# Side-chain replacements in a minibinder for a HIT domain-containing protein

The target was a HIT domain-containing protein from Mesangiospermae.

Target sequence: MFWLQVLAFRDINPQAPTHILIIPKVKDGLTGLSKAEERHVEILGYLLYVAKVIAKQEGLEDGYRVVINDGPSGCQSVYHIHVHLLGGRQMNWPPG

Starting binder: SRRARERRRARAMAAVLRREFRSGIMSREFLEDLIFILQDRLKVAPDEAFAIQLIKELREILAQ

Every structure and every effect on binding described here was predicted by computer rather than measured.

## Valine in place of Met26

The binder's Met26 sat in the loop between its first two helices, resting against the target's Lys25. My read on valine here: probably a gain in predicted affinity over the start.

Val26 touched the same lysine, so the contacts did not explain the gain, though a shorter, less flexible side chain may have suited the loop. This mutant became the template, the best design so far and the base for the next replacement.

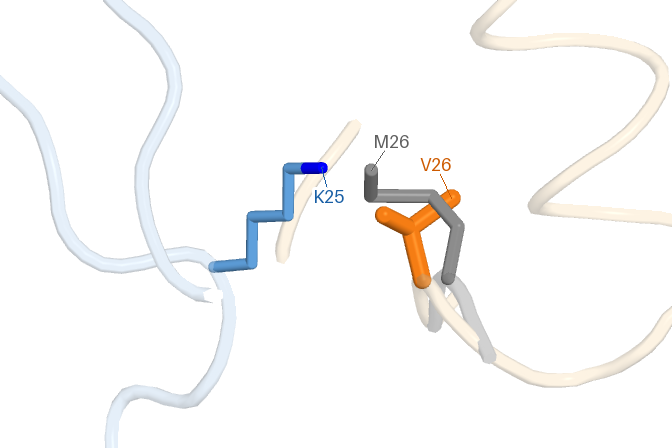
Valine (orange) in place of the binder's Met26 (gray), beside the target's Lys25 (blue). Here and below, any dashes link polar atoms that lie close in one sampled model; the text follows the consensus of the predictions, so the two can differ.

## Alanine in place of Ile37

Ile37, in the binder's second helix, nestled against the target's Ile23, Val78 and His82. With alanine there, predicted binding went down.

Ala37 reached only Val78, and contacts with the target's Phe9, Asp11 and Lys27 were lost elsewhere. A lone methyl group probably left this largely hydrophobic site underfilled. The template kept isoleucine.

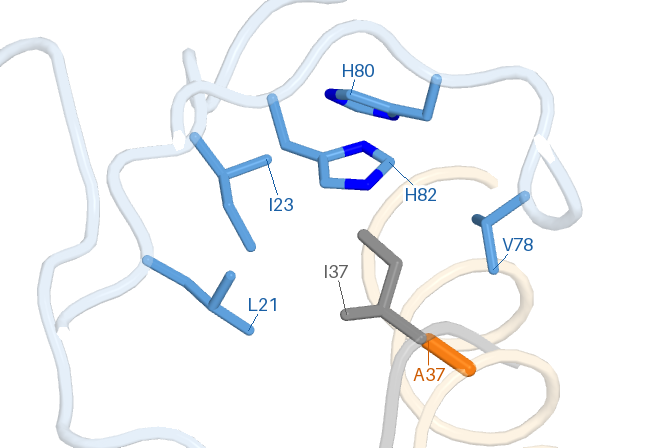
Alanine in place of Ile37, with the target's Leu21, Ile23, Val78, His80 and His82.

## Lysine in place of Glu20 and Val44, proline in place of Asp40

The binder's Glu20, in the first helix, formed a salt bridge with the target's Lys25. In its second helix, Asp40 hydrogen-bonded to the target's Ser77, and Val44 touched the target's Asn13. This mutant was predicted to bind far less avidly than the template and was dropped.

It could not be placed reliably on the target. Lys20 may have been repelled by its former partner, and proline, lacking a backbone amide hydrogen, may have disrupted the helix. No single replacement could be blamed.

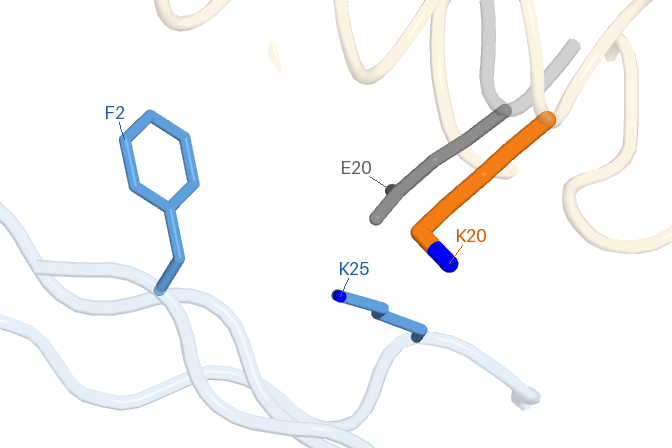
Lysine in place of Glu20, with the target's Phe2 and Lys25.

## Leucine in place of Arg9

Arg9, in the binder's first helix, only grazed the target's Arg10. Engineered into the template, leucine preserved modelled binding at about the same level.

Leu9 made no consistent contact with the target, suggesting that this position was too peripheral for charge or hydrophobicity to matter much. The template stayed as it was.

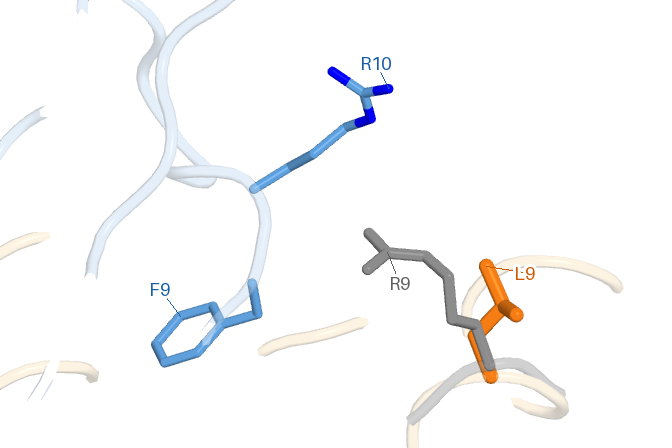
Leucine in place of the binder's Arg9, with the target's Phe9 and Arg10.

## Lysine in place of Glu20, leucine in place of Ile37, tyrosine in place of Phe50

The binder's Glu20 paired with the target's Lys25, and its Ile37 met the target's Ile23, Val78 and His82. Phe50, in the third helix, lay against the target's Phe9. My read on this trio: probably a large loss in predicted affinity.

No trustworthy bound arrangement emerged, and none of the three was kept. The charge reversal was a plausible cause, but leucine's different branching or tyrosine's added hydroxyl could also have upset hydrophobic packing.

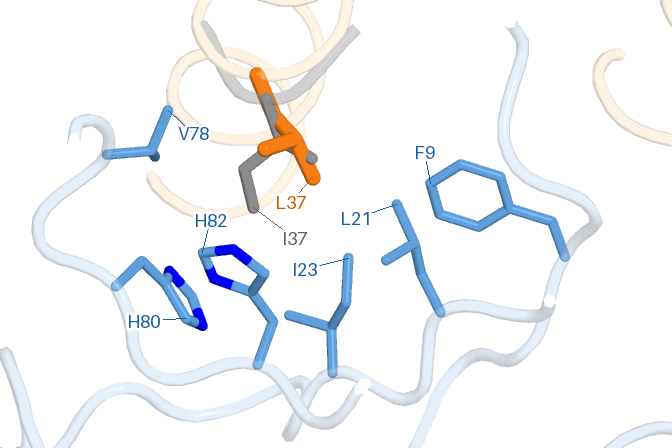
Leucine in place of Ile37, with target residues including Phe9, Ile23, Val78 and His82.

## Arginine in place of Glu6, alanine in place of Glu20, glutamine in place of Leu34

On the binder, Glu6 had no regular partner, Glu20 bridged to the target's Lys25, and Leu34 in the second helix covered the target's Leu7 and Phe9. With all three replaced, computed binding went down sharply, so the template was unchanged.

The mutant's position on the target was too uncertain to read contacts from. Alanine could not form the salt bridge, and glutamine would bring a polar amide to a greasy patch. Either seemed a likelier cause than Arg6, though none was tested alone.

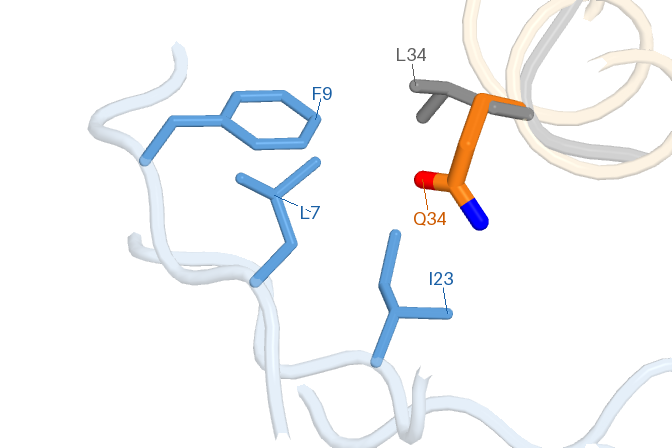
Glutamine in place of Leu34, overlaid on the template's pose, with the target's Leu7, Phe9 and Ile23.

## Aspartate in place of Glu20

This replacement shortened the binder's partner for the target's Lys25 by one methylene group while keeping its charge. The mutant was expected to bind less avidly than the template.

Asp20 still formed the salt bridge, so the contacts alone did not account for the drop. Glutamate may have reached the lysine more comfortably, and it generally suits a helix better. Glu20 stayed.

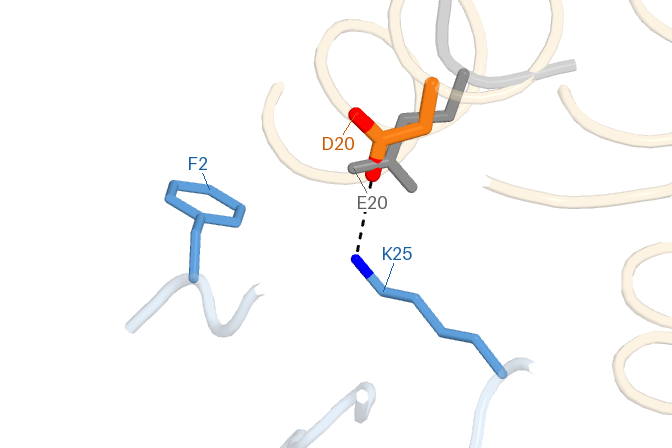
Aspartate in place of Glu20, with the target's Phe2 and Lys25.

## Asparagine in place of Ile37

Here a polar side chain of roughly similar size replaced the binder's contact with the target's Ile23, Val78 and His82. Built into the template, asparagine greatly loosened predicted binding and was not kept.

The prediction gave no dependable complex. Burying an amide without hydrogen-bond partners is costly, which may explain why asparagine fared even worse than the small but nonpolar alanine.

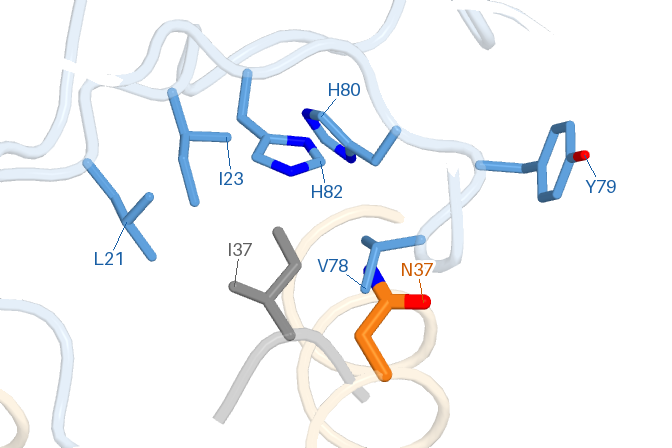
Asparagine in place of Ile37, with target residues including Leu21, Ile23, Val78 and His82.

## Serine in place of Glu48

Glu48, in the loop before the binder's third helix, leaned on the target's Ile12. My read on serine: probably a gain in computed affinity.

Ser48 kept that contact. Elsewhere, the binder's Ile25 picked up the target's Leu4, while its Arg41 lost close packing with the target's Asp11. A small, neutral residue may have been easier to accommodate beside hydrophobic Ile12 than a carboxylate. Ser48 joined Val26 in the template.

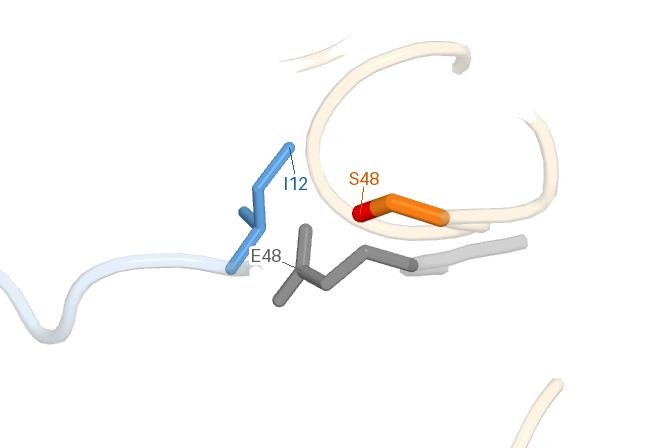
Serine in place of Glu48, with the target's Ile12.

## Glycine in place of Val44

Val44 ended the binder's second helix and touched the target's Asn13. With glycine there, predicted binding went up substantially.

Gly44 only brushed Asn13, but the binder's Ala45 now settled against it. The binder's Arg41 gained a hydrogen bond to the same residue's backbone and packed against the target's Asp11 again, although its Asp40 lost touch with the target's Val78. Glycine's backbone freedom probably let the helix end in a shape that seated its neighbours better. It was carried forward.

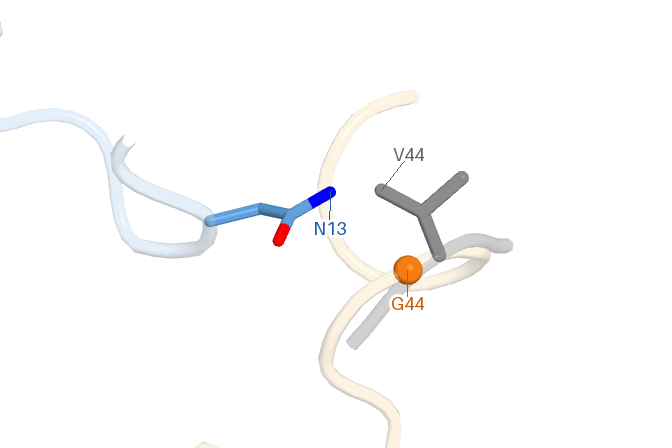
Glycine in place of Val44, with the target's Asn13.

## Tryptophan in place of Ile37, tyrosine in place of Phe50, proline in place of Ala51

The binder's Ile37 occupied its site on the target's Ile23, Val78 and His82. In the third helix, Phe50 touched the target's Phe9 and Ile12, and Ala51 shared Ile12. This mutant was predicted to bind much less avidly than the template and was set aside.

Trp37 kept Val78 but traded its other partners for the target's Phe9, Asp11 and Leu21. Tyr50 scarcely reached the target, Pro51 stayed on Ile12, and the binder's Met13 and Leu38 both lost Phe9. The bulky indole may have pushed the surfaces apart, though tyrosine or a proline in the helix could have contributed.

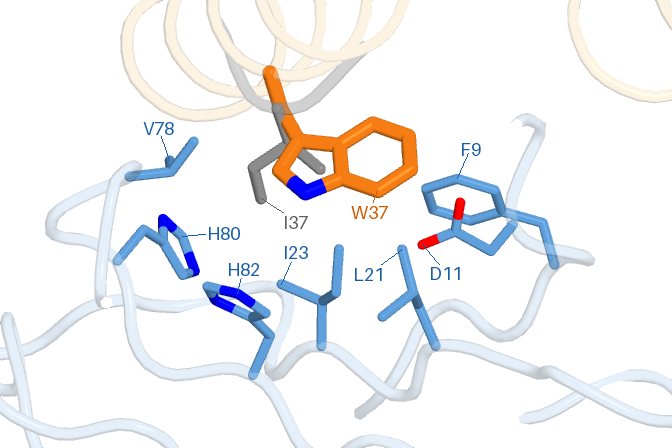
Tryptophan in place of Ile37, with target residues including Phe9, Asp11, Leu21 and Val78.

## Threonine in place of Arg41

From the binder's second helix, Arg41 lay along the target's Asp11 and Ile12, forming a salt bridge with Asp11 and a hydrogen bond to the backbone of Asn13. Introduced into the template, threonine markedly loosened modelled binding.

Thr41 touched Ile12 and Asn13 but made neither polar interaction, and the binder's Ala45 slipped off Ile12. The site apparently called for arginine's reach and positive charge, so Arg41 remained.

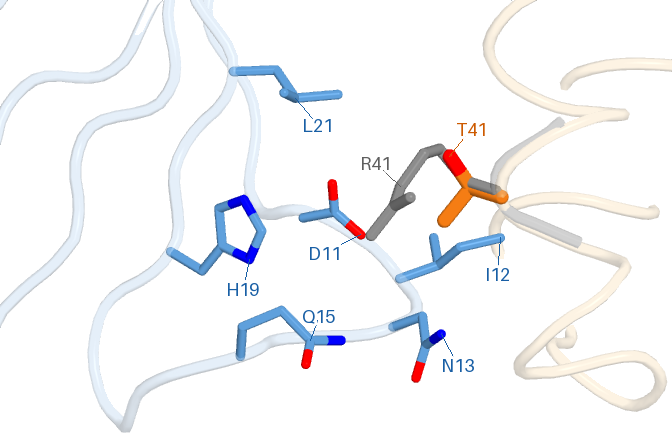
Threonine in place of Arg41, with target residues including Asp11, Ile12 and Asn13.

## Leucine in place of Ile25

Ile25, in the binder's first loop, rested on the target's Leu4. My read on leucine: probably no real difference in predicted affinity.

Leu25 made the same contact, suggesting that this hydrophobic spot was indifferent to where the side chain branched. The template kept isoleucine.

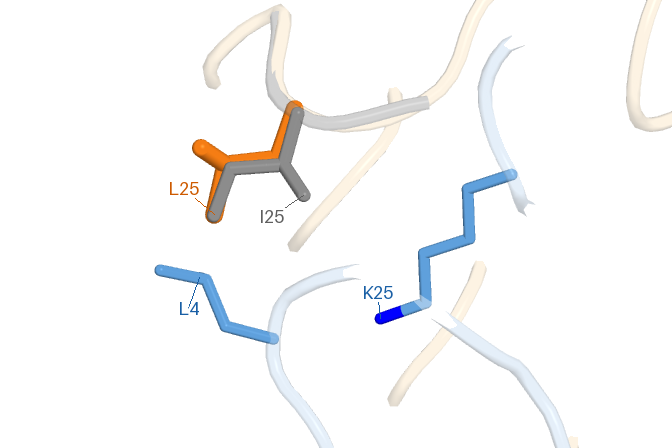
Leucine in place of the binder's Ile25, with the target's Leu4 and Lys25.

## Glutamate in place of Arg7, alanine in place of Phe36, glycine in place of Ala51

Each binder helix received one replacement. Arg7 had no lasting target contact, Phe36 touched the target's Val78, and Ala51 touched the target's Ile12. With the three together, computed binding went up, and this mutant became the template.

Glu7 likewise found no partner, Ala36 still reached Val78, and Gly51 only skimmed Ile12. The binder's Ala45 lost the target's Ile12, and its Phe50 lost the target's Phe9. These contacts did not explain the improvement, and the credit could not be divided among the replacements.

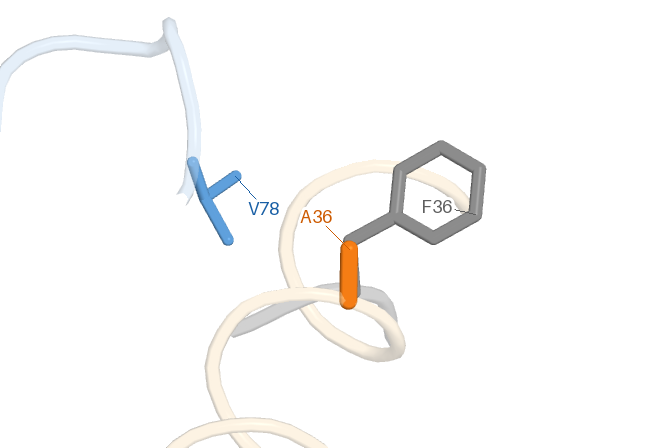
Alanine in place of Phe36, with the target's Val78.

## Threonine in place of Gly44

Gly44, at the tip of the binder's second helix, made only glancing contact with the target's Asn13. The threonine mutant was expected to bind less avidly than the template.

Thr44 nevertheless hydrogen-bonded to Asn13, and the binder's Ala45 regained the target's Ile12. Threonine and valine both branch next to the backbone and both trailed glycine, so backbone freedom may have mattered more than added contacts. Glycine stayed.

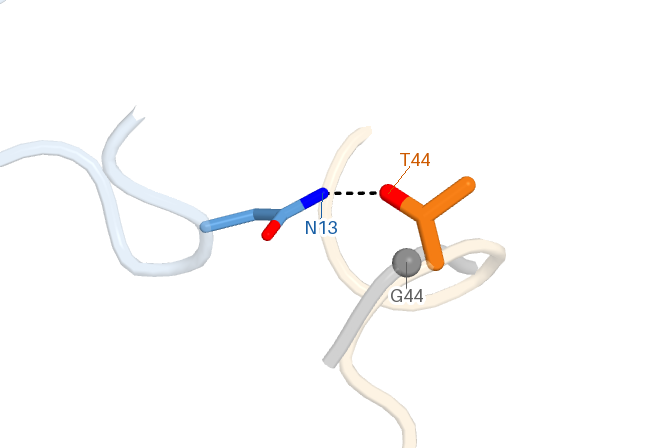
Threonine in place of Gly44, with the target's Asn13.

## Phenylalanine in place of Asp33

Asp33, in the binder's second helix, formed a salt bridge with the target's Lys27 and a hydrogen bond with its His80. Engineered into the template, phenylalanine severely loosened predicted binding and was discarded.

The ring touched both residues but could supply neither bond. The binder's Ile37 also lost the target's Ile23 and His82, suggesting that the extra bulk disturbed the neighbouring hydrophobic site.

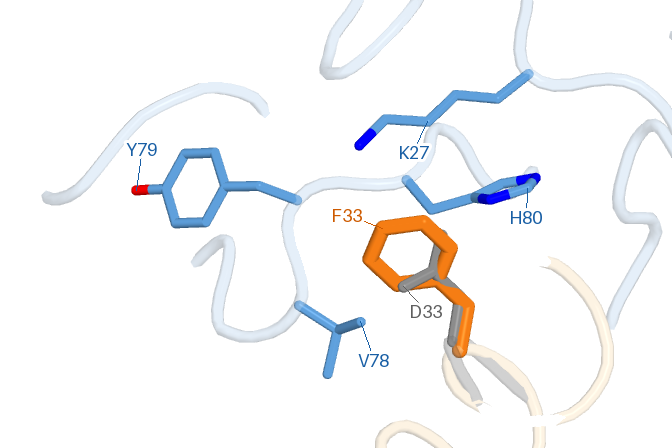
Phenylalanine in place of Asp33, with the target's Lys27, Val78, Tyr79 and His80.

## What this target wants from a binder

The best design carried Glu7, Val26, Ala36, Gly44, Ser48 and Gly51, and was predicted to bind far better than the start, in a confidently modelled complex.

Final binder: SRRAREERRARAMAAVLRREFRSGIVSREFLEDLIAILQDRLKGAPDSAFGIQLIKELREILAQ

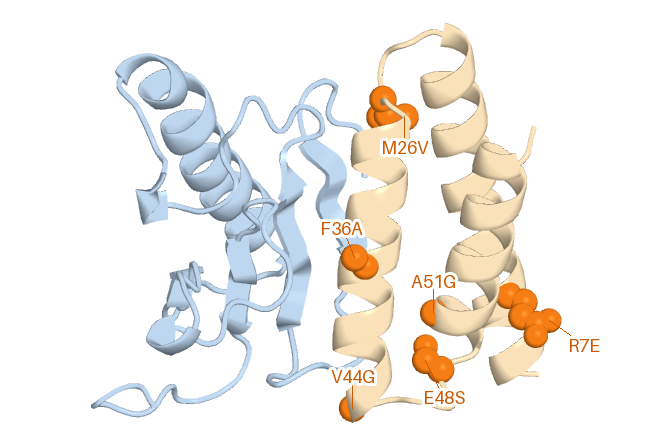
The final complex, with the target in pale blue, the binder in pale orange and the side chains that differ from the start as orange spheres.

The predictions favored a hydrophobic core centred on the binder's second helix, with isoleucine at position 37 against the target's Ile23, Val78 and His82. The binder's Met13, Phe30, Leu34 and Leu38 covered the adjoining target strands around Leu7 and Phe9, though none was tested alone.

Around that core, they favored matched charges: the binder's Arg41 with the target's Asp11, its Asp33 with the target's Lys27 and nearby His80, and its Glu20, in preference to aspartate, with the target's Lys25. In and beside the binder's loops, smaller residues did well, namely Val26, Ser48 and especially Gly44. Positions 9 and 25 tolerated leucine.

The predictions argued against shrinking Ile37 or making it polar, giving up the charged side chains at 33 and 41, and putting a branched residue at 44. Combinations containing a proline within a helix, lysine at 20, glutamine at 34 or tryptophan at 37 also fared badly, although those effects were never isolated.